# Tuning an antibody against 5-hydroxyisourate hydrolase

The target, bacterial 5-hydroxyisourate hydrolase: MTHLTTHVLDSVCGEPAAGIAVTLAAAATPLAHGATDSDGRLALGPDRLEPGEYSLTFRTGDYFAARGTASFHPSVTVTFTVDDSGRHLHVPLLLSPFAYSTYRGS

The starting antibody Fv, numbered sequentially along each chain: VH: QVQLQQSGPRLVRPSQTLSLTCAISGDSIKKWLNAWSWIRQSPSRGLEWLGRTFFASLPYNDYAVSVKSRITVNPDTSRNQFTLQLNSVTPEDTALYYCARHSIIKEDFDIWGQGTLVTVSS VL: QSALTQPASVSGSPGQSITISCTGTSSDIGAYGYVSWYQQHPDKAPKVLLYEVSKRPSGVSSRFSGSKSGNTASLTISGLQAEDQADYHCSSLASDTGRVFGGGTKLTVL

Structure prediction before any mutation:
Amino acid sequence: MTHLTTHVLDSVCGEPAAGIAVTLAAAATPLAHGATDSDGRLALGPDRLEPGEYSLTFRTGDYFAARGTASFHPSVTVTFTVDDSGRHLHVPLLLSPFAYSTYRGS
Amino acid sequence: QVQLQQSGPRLVRPSQTLSLTCAISGDSIKKWLNAWSWIRQSPSRGLEWLGRTFFASLPYNDYAVSVKSRITVNPDTSRNQFTLQLNSVTPEDTALYYCARHSIIKEDFDIWGQGTLVTVSS
Amino acid sequence: QSALTQPASVSGSPGQSITISCTGTSSDIGAYGYVSWYQQHPDKAPKVLLYEVSKRPSGVSSRFSGSKSGNTASLTISGLQAEDQADYHCSSLASDTGRVFGGGTKLTVL
Repeated sequence: MTHLTTHVLDSVCGEPAAGIAVTLAAAATPLAHGATDSDGRLALGPDRLEPGEYSLTFRTGDYFAARGTASFHPSVTVTFTVDDSGRHLHVPLLLSPFAYSTYRGS
Repeated sequence: QVQLQQSGPRLVRPSQTLSLTCAISGDSIKKWLNAWSWIRQSPSRGLEWLGRTFFASLPYNDYAVSVKSRITVNPDTSRNQFTLQLNSVTPEDTALYYCARHSIIKEDFDIWGQGTLVTVSS
Repeated sequence: QSALTQPASVSGSPGQSITISCTGTSSDIGAYGYVSWYQQHPDKAPKVLLYEVSKRPSGVSSRFSGSKSGNTASLTISGLQAEDQADYHCSSLASDTGRVFGGGTKLTVL
């Protein structure tokens, strides 16, 4: 079971954002790479992350460029903390061409 | 207890390849979030990070720019060890060589091998 | 030349406090919060004292503390003891593929 998951929703059309390249990193070290599936979802990393500070970087500019849509952010980086509880962590992204939102999901 | 045990020759001739081995006990080379580094120490340059190998979603290597053209760090998962190969050595590569566990989250070196003094000389 | 600048030597008397500086650039210490400090006794491997600027590993005395301001990190040793006589090294993350060390500081306890 993977500790970390994400979900990217294209908030303009209300559809999943498929094919977004995502990198998990700690400090300056990339740990895992993947892309969102047809439902805009990705599970990334090991079954258990040690406590610490991590980041997810979403290659959102490439997503909009492939669709011919002008956008502001070449990428979105979300930094978050993993605590020692071992609980599953969901870090979703609501995405539009000139804005985004993220929150701690469940 | 995690321990790192180094082995390899102490004398290498100029233009040859320096080759050292670091055996890991009490931890696994495949475990996420630990990288395995080589660091050397000389009177003129002090401590110098050379490179690392680690496993995460894939096997990865990172090398310092100063040695990138000459260095290879190879994991051996069946023996739970990793090696340093430094090609085309000169006397400036004479140093005390350490292997170390390199914490990815902390960006520190928390477990060190005993050190191997390597002399590059004719 | 080491990438980070430390004083070559410092000295202090038992019971006093001393501070060792480590100066880098906006590309290493100034860019990252990943500074670590190592103690090295003669003929021994370095031992980590601090990581992430100021955090202590388990088993390291609270007499060791760290801070950073701009491009300079500092190690402070309070209540100096004879066994603190050693070389001290700083290290910083510098890039995806760059970790840099200071030149080392020899601490003499008088």

Every structure and outcome here comes from computational prediction, with no lab measurement behind it.

## Round 1: VH R52K

Is VH R52K a gain or a loss for binding?

Prediction: Seemingly a large loss.

In CDR-H2, R52 lies against target T29 and hydrogen-bonds to it. With lysine, the antibody cannot be placed reliably on the target. Arginine's longer reach and flat, hydrogen-bonding tip may be what this spot needs.

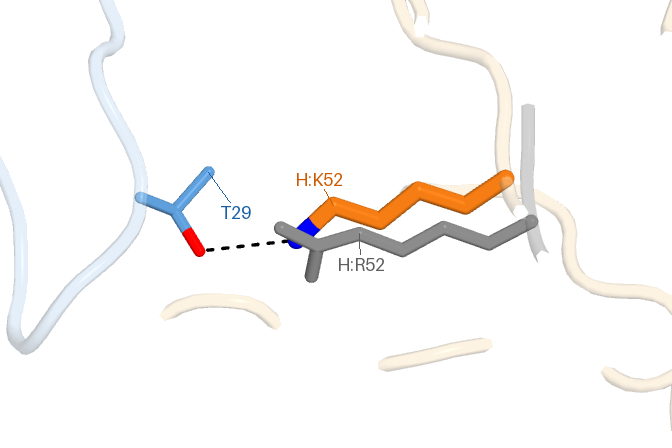
VH R52K beside target T29, with the old side chain gray, the new one orange and the target blue. These views use one predicted model apiece and draw its polar contacts as dashes; the discussion ignores those that don't recur across predictions.

## Round 2: VH I105L

Assume VH I105L is introduced. Does binding drop?

Prediction: No, it is expected to stay about level.

Either side chain at this CDR-H3 position rests on target Y54, suggesting that the contact tolerates differently branched hydrophobic groups. The starting design remains the parent sequence.

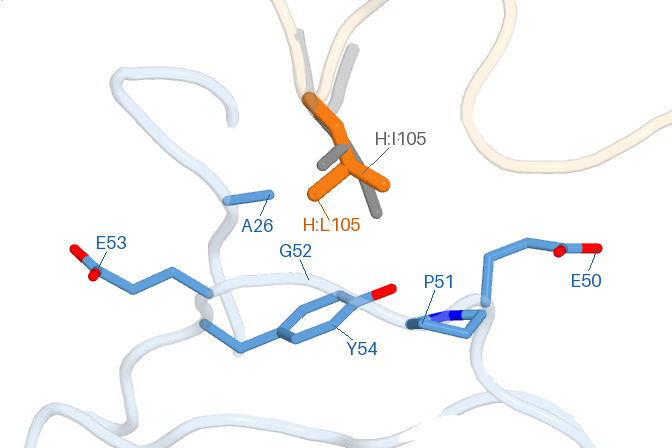
VH I105L near target A26, E50 and Y54.

## Round 3: VH W32Q + VH Y60L

Suppose the binder carries VH W32Q + VH Y60L. What happens to binding?

Prediction: It probably weakens.

In CDR-H1, W32 covers target L31, A32, G45 and P46. Glutamine instead meets target E50, hydrogen-bonding to its backbone. Position 60, in CDR-H2, only grazes the target before and after.

The antibody also shifts. VH I104 reaches target A26, but VH L33 leaves target L31 and E50, and VH S57 loses its backbone pairing with target L31. Losing the broad tryptophan ring is a plausible cause, though the two mutations cannot be separated here.

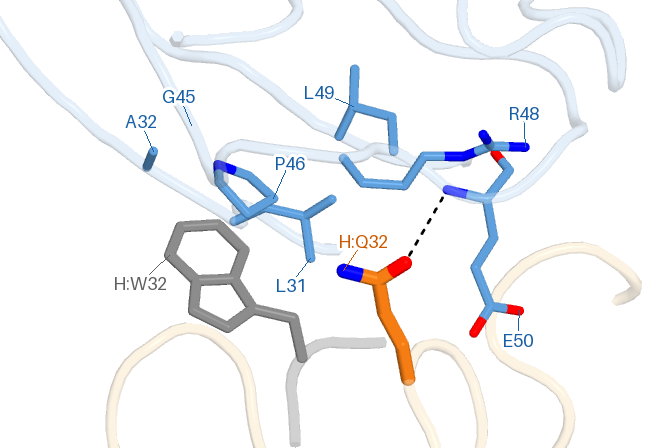
VH W32Q with target L31, A32, G45, P46 and E50.

## Round 4: VL Y34N

Would you call VL Y34N a gain or a loss?

Prediction: Apparently a heavy loss.

Y34, in CDR-L1, sits against target A27, and the asparagine variant yields no trustworthy complex. So modest a contact hardly explains the effect, although the ring might also support neighbouring antibody loops.

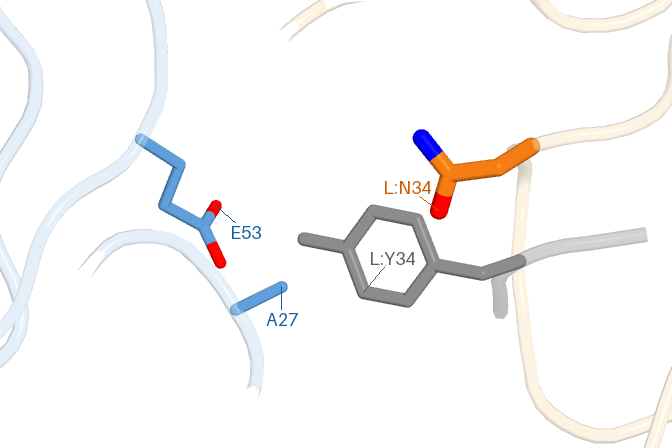
VL Y34N near target A27 and E53.

## Round 5: VH I105L + VL Y34S

With VH I105L + VL Y34S in place, is binding expected to fall?

Prediction: Yes, sharply.

The parent sequence touches target Y54 through VH I105 and target A27 through VL Y34, while the variant has no dependable binding arrangement. Since VH I105L alone changes little, VL Y34S is the likelier cause. Again, a small polar residue seems a poor substitute for that ring.

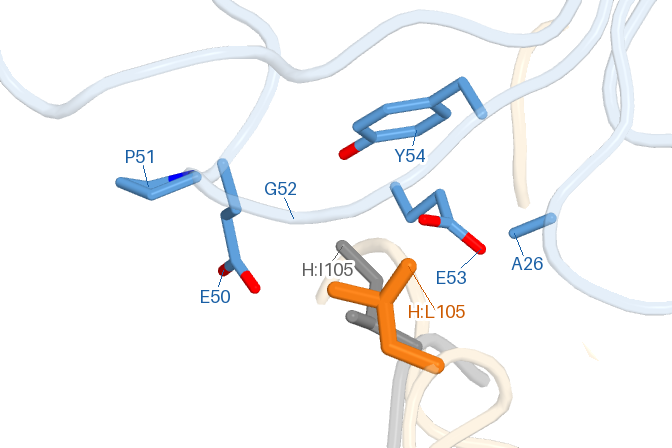
VH I105L alongside target A26 and E50 through Y54.

## Round 6: VH L33F

What happens to binding if VH L33F goes in?

Prediction: It likely improves.

Leucine at this CDR-H1 position contacts target L31 and E50. Phenylalanine keeps both and adds target P46, L49 and Y54. The larger ring appears to fill a mostly hydrophobic patch that leucine only partly covers. This variant becomes the parent sequence.

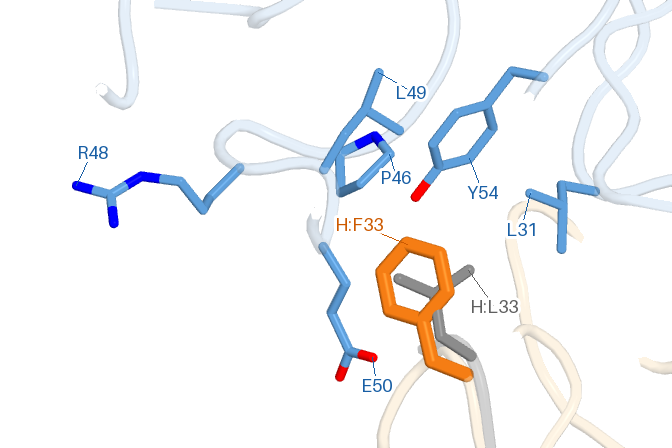
VH L33F among target L31, P46, L49, E50 and Y54.

## Round 7: VH S57K

Does VH S57K count as a gain or a loss?

Prediction: Seemingly a loss.

S57, in CDR-H2, pairs backbone to backbone with target L31, also hydrogen-bonds to that backbone through its side chain, and leans on target A32. Lysine merely brushes L31, and a new contact between VH E107 and target A27 does not compensate. A long, positive side chain may fit poorly so close to the target strand.

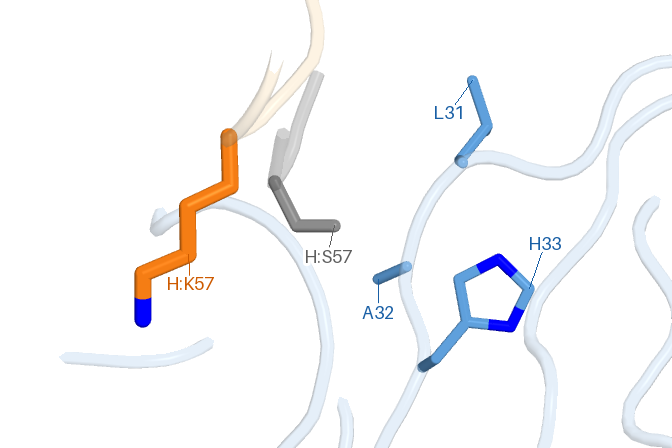
VH S57K beside target L31, A32 and H33.

## Round 8: VH W32Y + VH F33L

Assume VH W32Y + VH F33L are introduced. Does binding drop?

Prediction: Yes, it is expected to drop steeply.

Tyrosine at VH 32 keeps target P46 but gives up L31 and G45. Leucine at VH 33 retreats to target L31 and E50. Undoing round 6 presumably explains part of the loss, and the smaller ring next door may add to it.

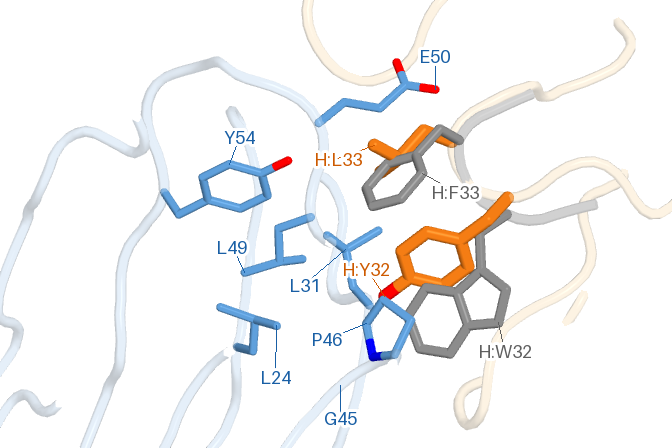
VH W32Y + VH F33L with target L31, G45, P46, L49, E50 and Y54.

## Round 9: VH S57D + VL D96P

Suppose VH S57D + VL D96P enter the binder. How does binding respond?

Prediction: It likely strengthens.

Aspartate at VH 57 preserves the backbone pairing with target L31, nestles against L31 and A32, and hydrogen-bonds to both the backbone and side chain of target H33. VH Y60 gains a hydrogen bond to that histidine too. In CDR-L3, proline settles onto target A28, which VL D96 only skims.

A short hydrogen-bond acceptor plausibly suits the histidine, and a nonpolar ring the alanine, but neither mutation can be credited alone. Both join the parent sequence.

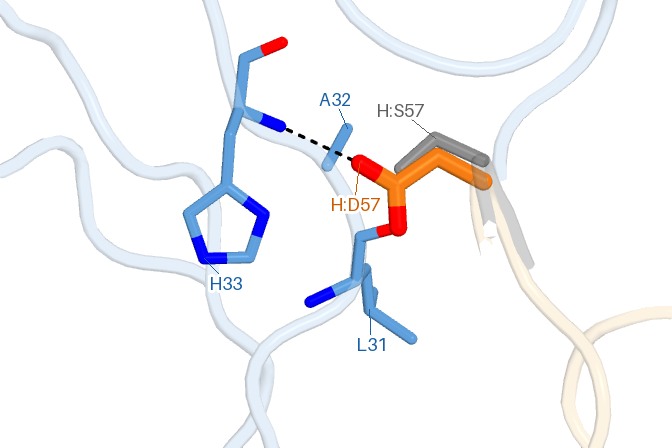
VH S57D next to target L31, A32 and H33.

## Round 10: VH F54M + VL R99Q

In your view, is VH F54M + VL R99Q a gain or a loss?

Prediction: It looks like a large loss.

Methionine in CDR-H2 still contacts target T29, as F54 does, while glutamine in CDR-L3 loses R99's faint touch on it. Elsewhere, VH D57 no longer nestles against target L31, and VL L93 and P96 leave target A28. One or both original residues may help hold the surrounding loops in position.

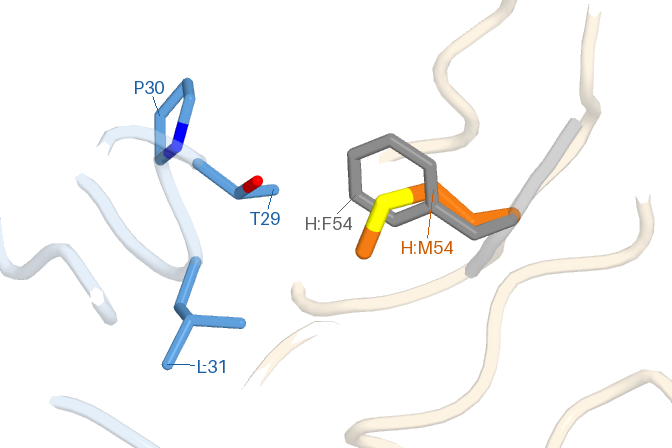
VH F54M near target T29, P30 and L31.

## Round 11: VH W32L

If VH W32L is introduced, is binding expected to decline?

Prediction: Yes, it is.

Leucine retains target P46 but loses L31 and G45, and neighbouring VH F33 slips off P46. Tryptophan's breadth seems to matter both for covering the target and for positioning its neighbour.

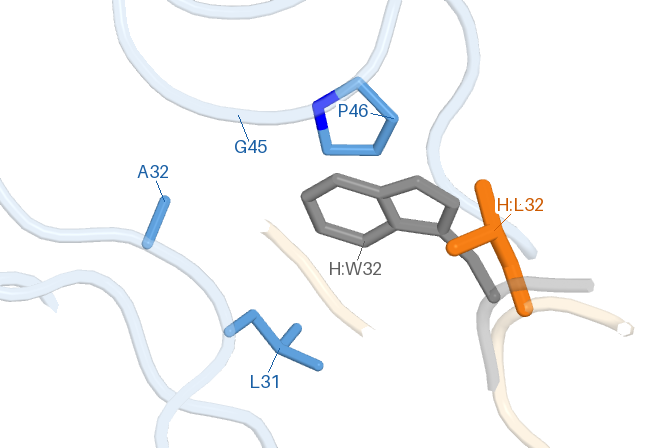
VH W32L with target L31, A32, G45 and P46.

## Round 12: VH D57L + VL Y34F

What becomes of binding with VH D57L + VL Y34F?

Prediction: It probably weakens a great deal.

Leucine keeps the backbone pairing with target L31 and touches A32 and H33, but aspartate's hydrogen bonds to H33 vanish. VH Y60 also loses that histidine, and VL P96 loses target A28. VL F34 still rests on target A27. The broken polar network is a reasonable explanation, though the missing tyrosine hydroxyl could contribute.

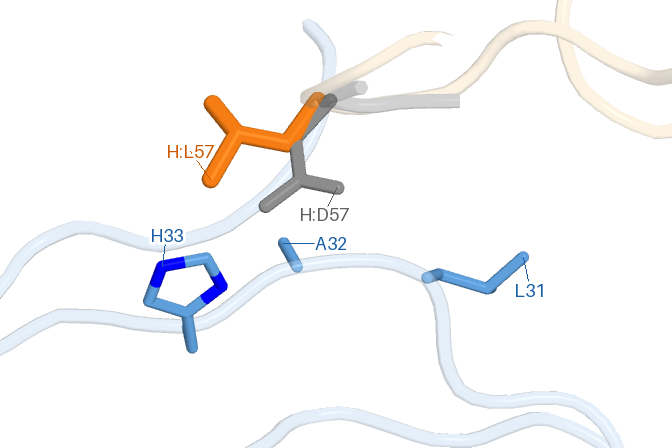
VH D57L beside target L31, A32 and H33.

## Round 13: VH Y60Q

Is the VH Y60Q variant a gain or a loss?

Prediction: Apparently a loss.

Y60 lies against target H33 and hydrogen-bonds to it. Glutamine bonds to the backbone of target P30 instead, and VH D57 sits less snugly on target L31. The replacement bond seems not to make up for a ring that offers the histidine both surface and a hydroxyl.

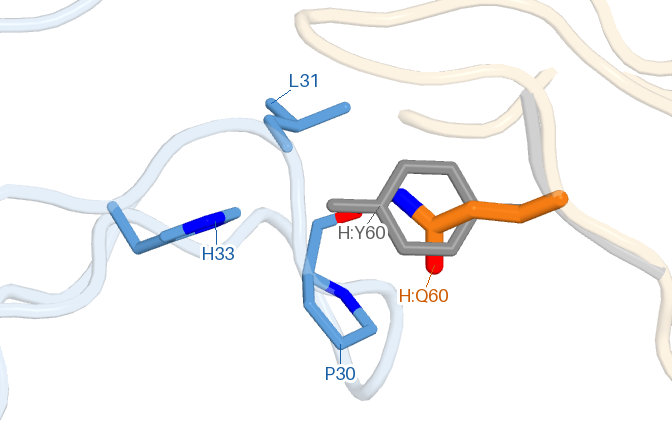
VH Y60Q near target P30, L31 and H33.

## Round 14: VH F33N

Assume the binder takes on VH F33N. Does binding fall?

Prediction: Yes, it is expected to fall.

Asparagine touches target E50 and hydrogen-bonds to it, but abandons target L31, P46, L49 and Y54. As the comparison with leucine also suggests, broad hydrophobic coverage appears to count most here.

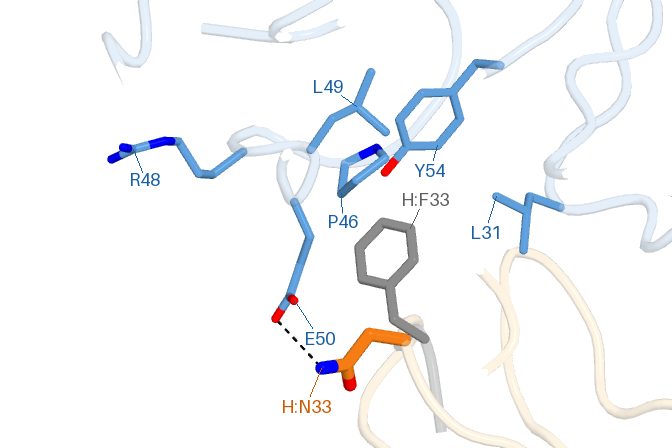
VH F33N among target L31, P46, L49, E50 and Y54.

## Round 15: VH D57V + VH Y60R

Suppose VH D57V + VH Y60R are introduced. What happens to binding?

Prediction: It probably becomes much weaker.

Valine keeps only target A32, and arginine just grazes target P30 and H33, so the hydrogen bonds to target L31 and H33 disappear. Farther off, VH I105 leaves target Y54 and VL P96 leaves target A28. Disrupting this part of CDR-H2 may loosen the wider interface, though each mutation's share is unknown.

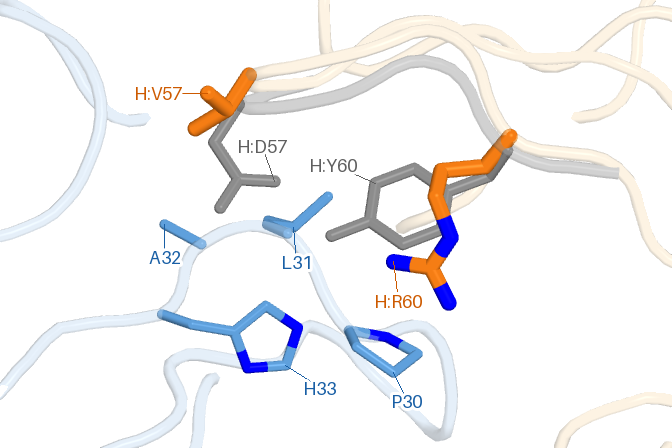
VH D57V + VH Y60R with target P30, L31, A32 and H33.

## What this target wants from a binder

The best design comes from round 9, carries VH L33F + VH S57D + VL D96P, and is predicted to bind far better than the start, with a confidently modelled interface.

Its sequence: VH: QVQLQQSGPRLVRPSQTLSLTCAISGDSIKKWFNAWSWIRQSPSRGLEWLGRTFFADLPYNDYAVSVKSRITVNPDTSRNQFTLQLNSVTPEDTALYYCARHSIIKEDFDIWGQGTLVTVSS VL: QSALTQPASVSGSPGQSITISCTGTSSDIGAYGYVSWYQQHPDKAPKVLLYEVSKRPSGVSSRFSGSKSGNTASLTISGLQAEDQADYHCSSLASPTGRVFGGGTKLTVL

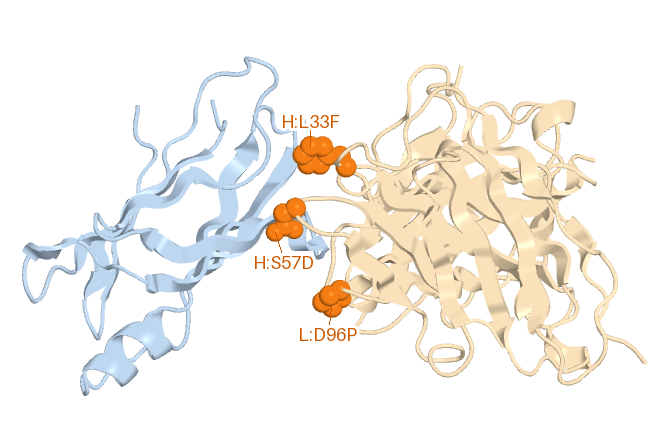
The final complex, with the target pale blue, the binder pale orange and side chains that differ from the start as orange spheres.

The predictions favor large aromatics in CDR-H1: VH W32 over target L31, G45 and P46, and VH F33 extending to L49, E50 and Y54. Along target L31 to H33, they favor a short polar residue at VH 57, aspartate in the best design, with VH Y60 sharing the hold on the histidine.

Around target A27 to T29, the favored design places VL Y34 on A27, VL L93 and P96 on A28, and VH R52, F54 and I104 on T29. VH A56 adds contact with target L31, and VH 105 appears to accept isoleucine or leucine against target Y54.

The predictions argue against shrinking the CDR-H1 rings, putting lysine at VH 52 or 57, and using small polar residues at VL 34. Hydrophobic residues at VH 57 also look unfavorable, though that evidence comes only from paired mutations. Trading an aromatic contact for a new hydrogen bond, as at VH 33 and 60, is predicted to cost more than it returns.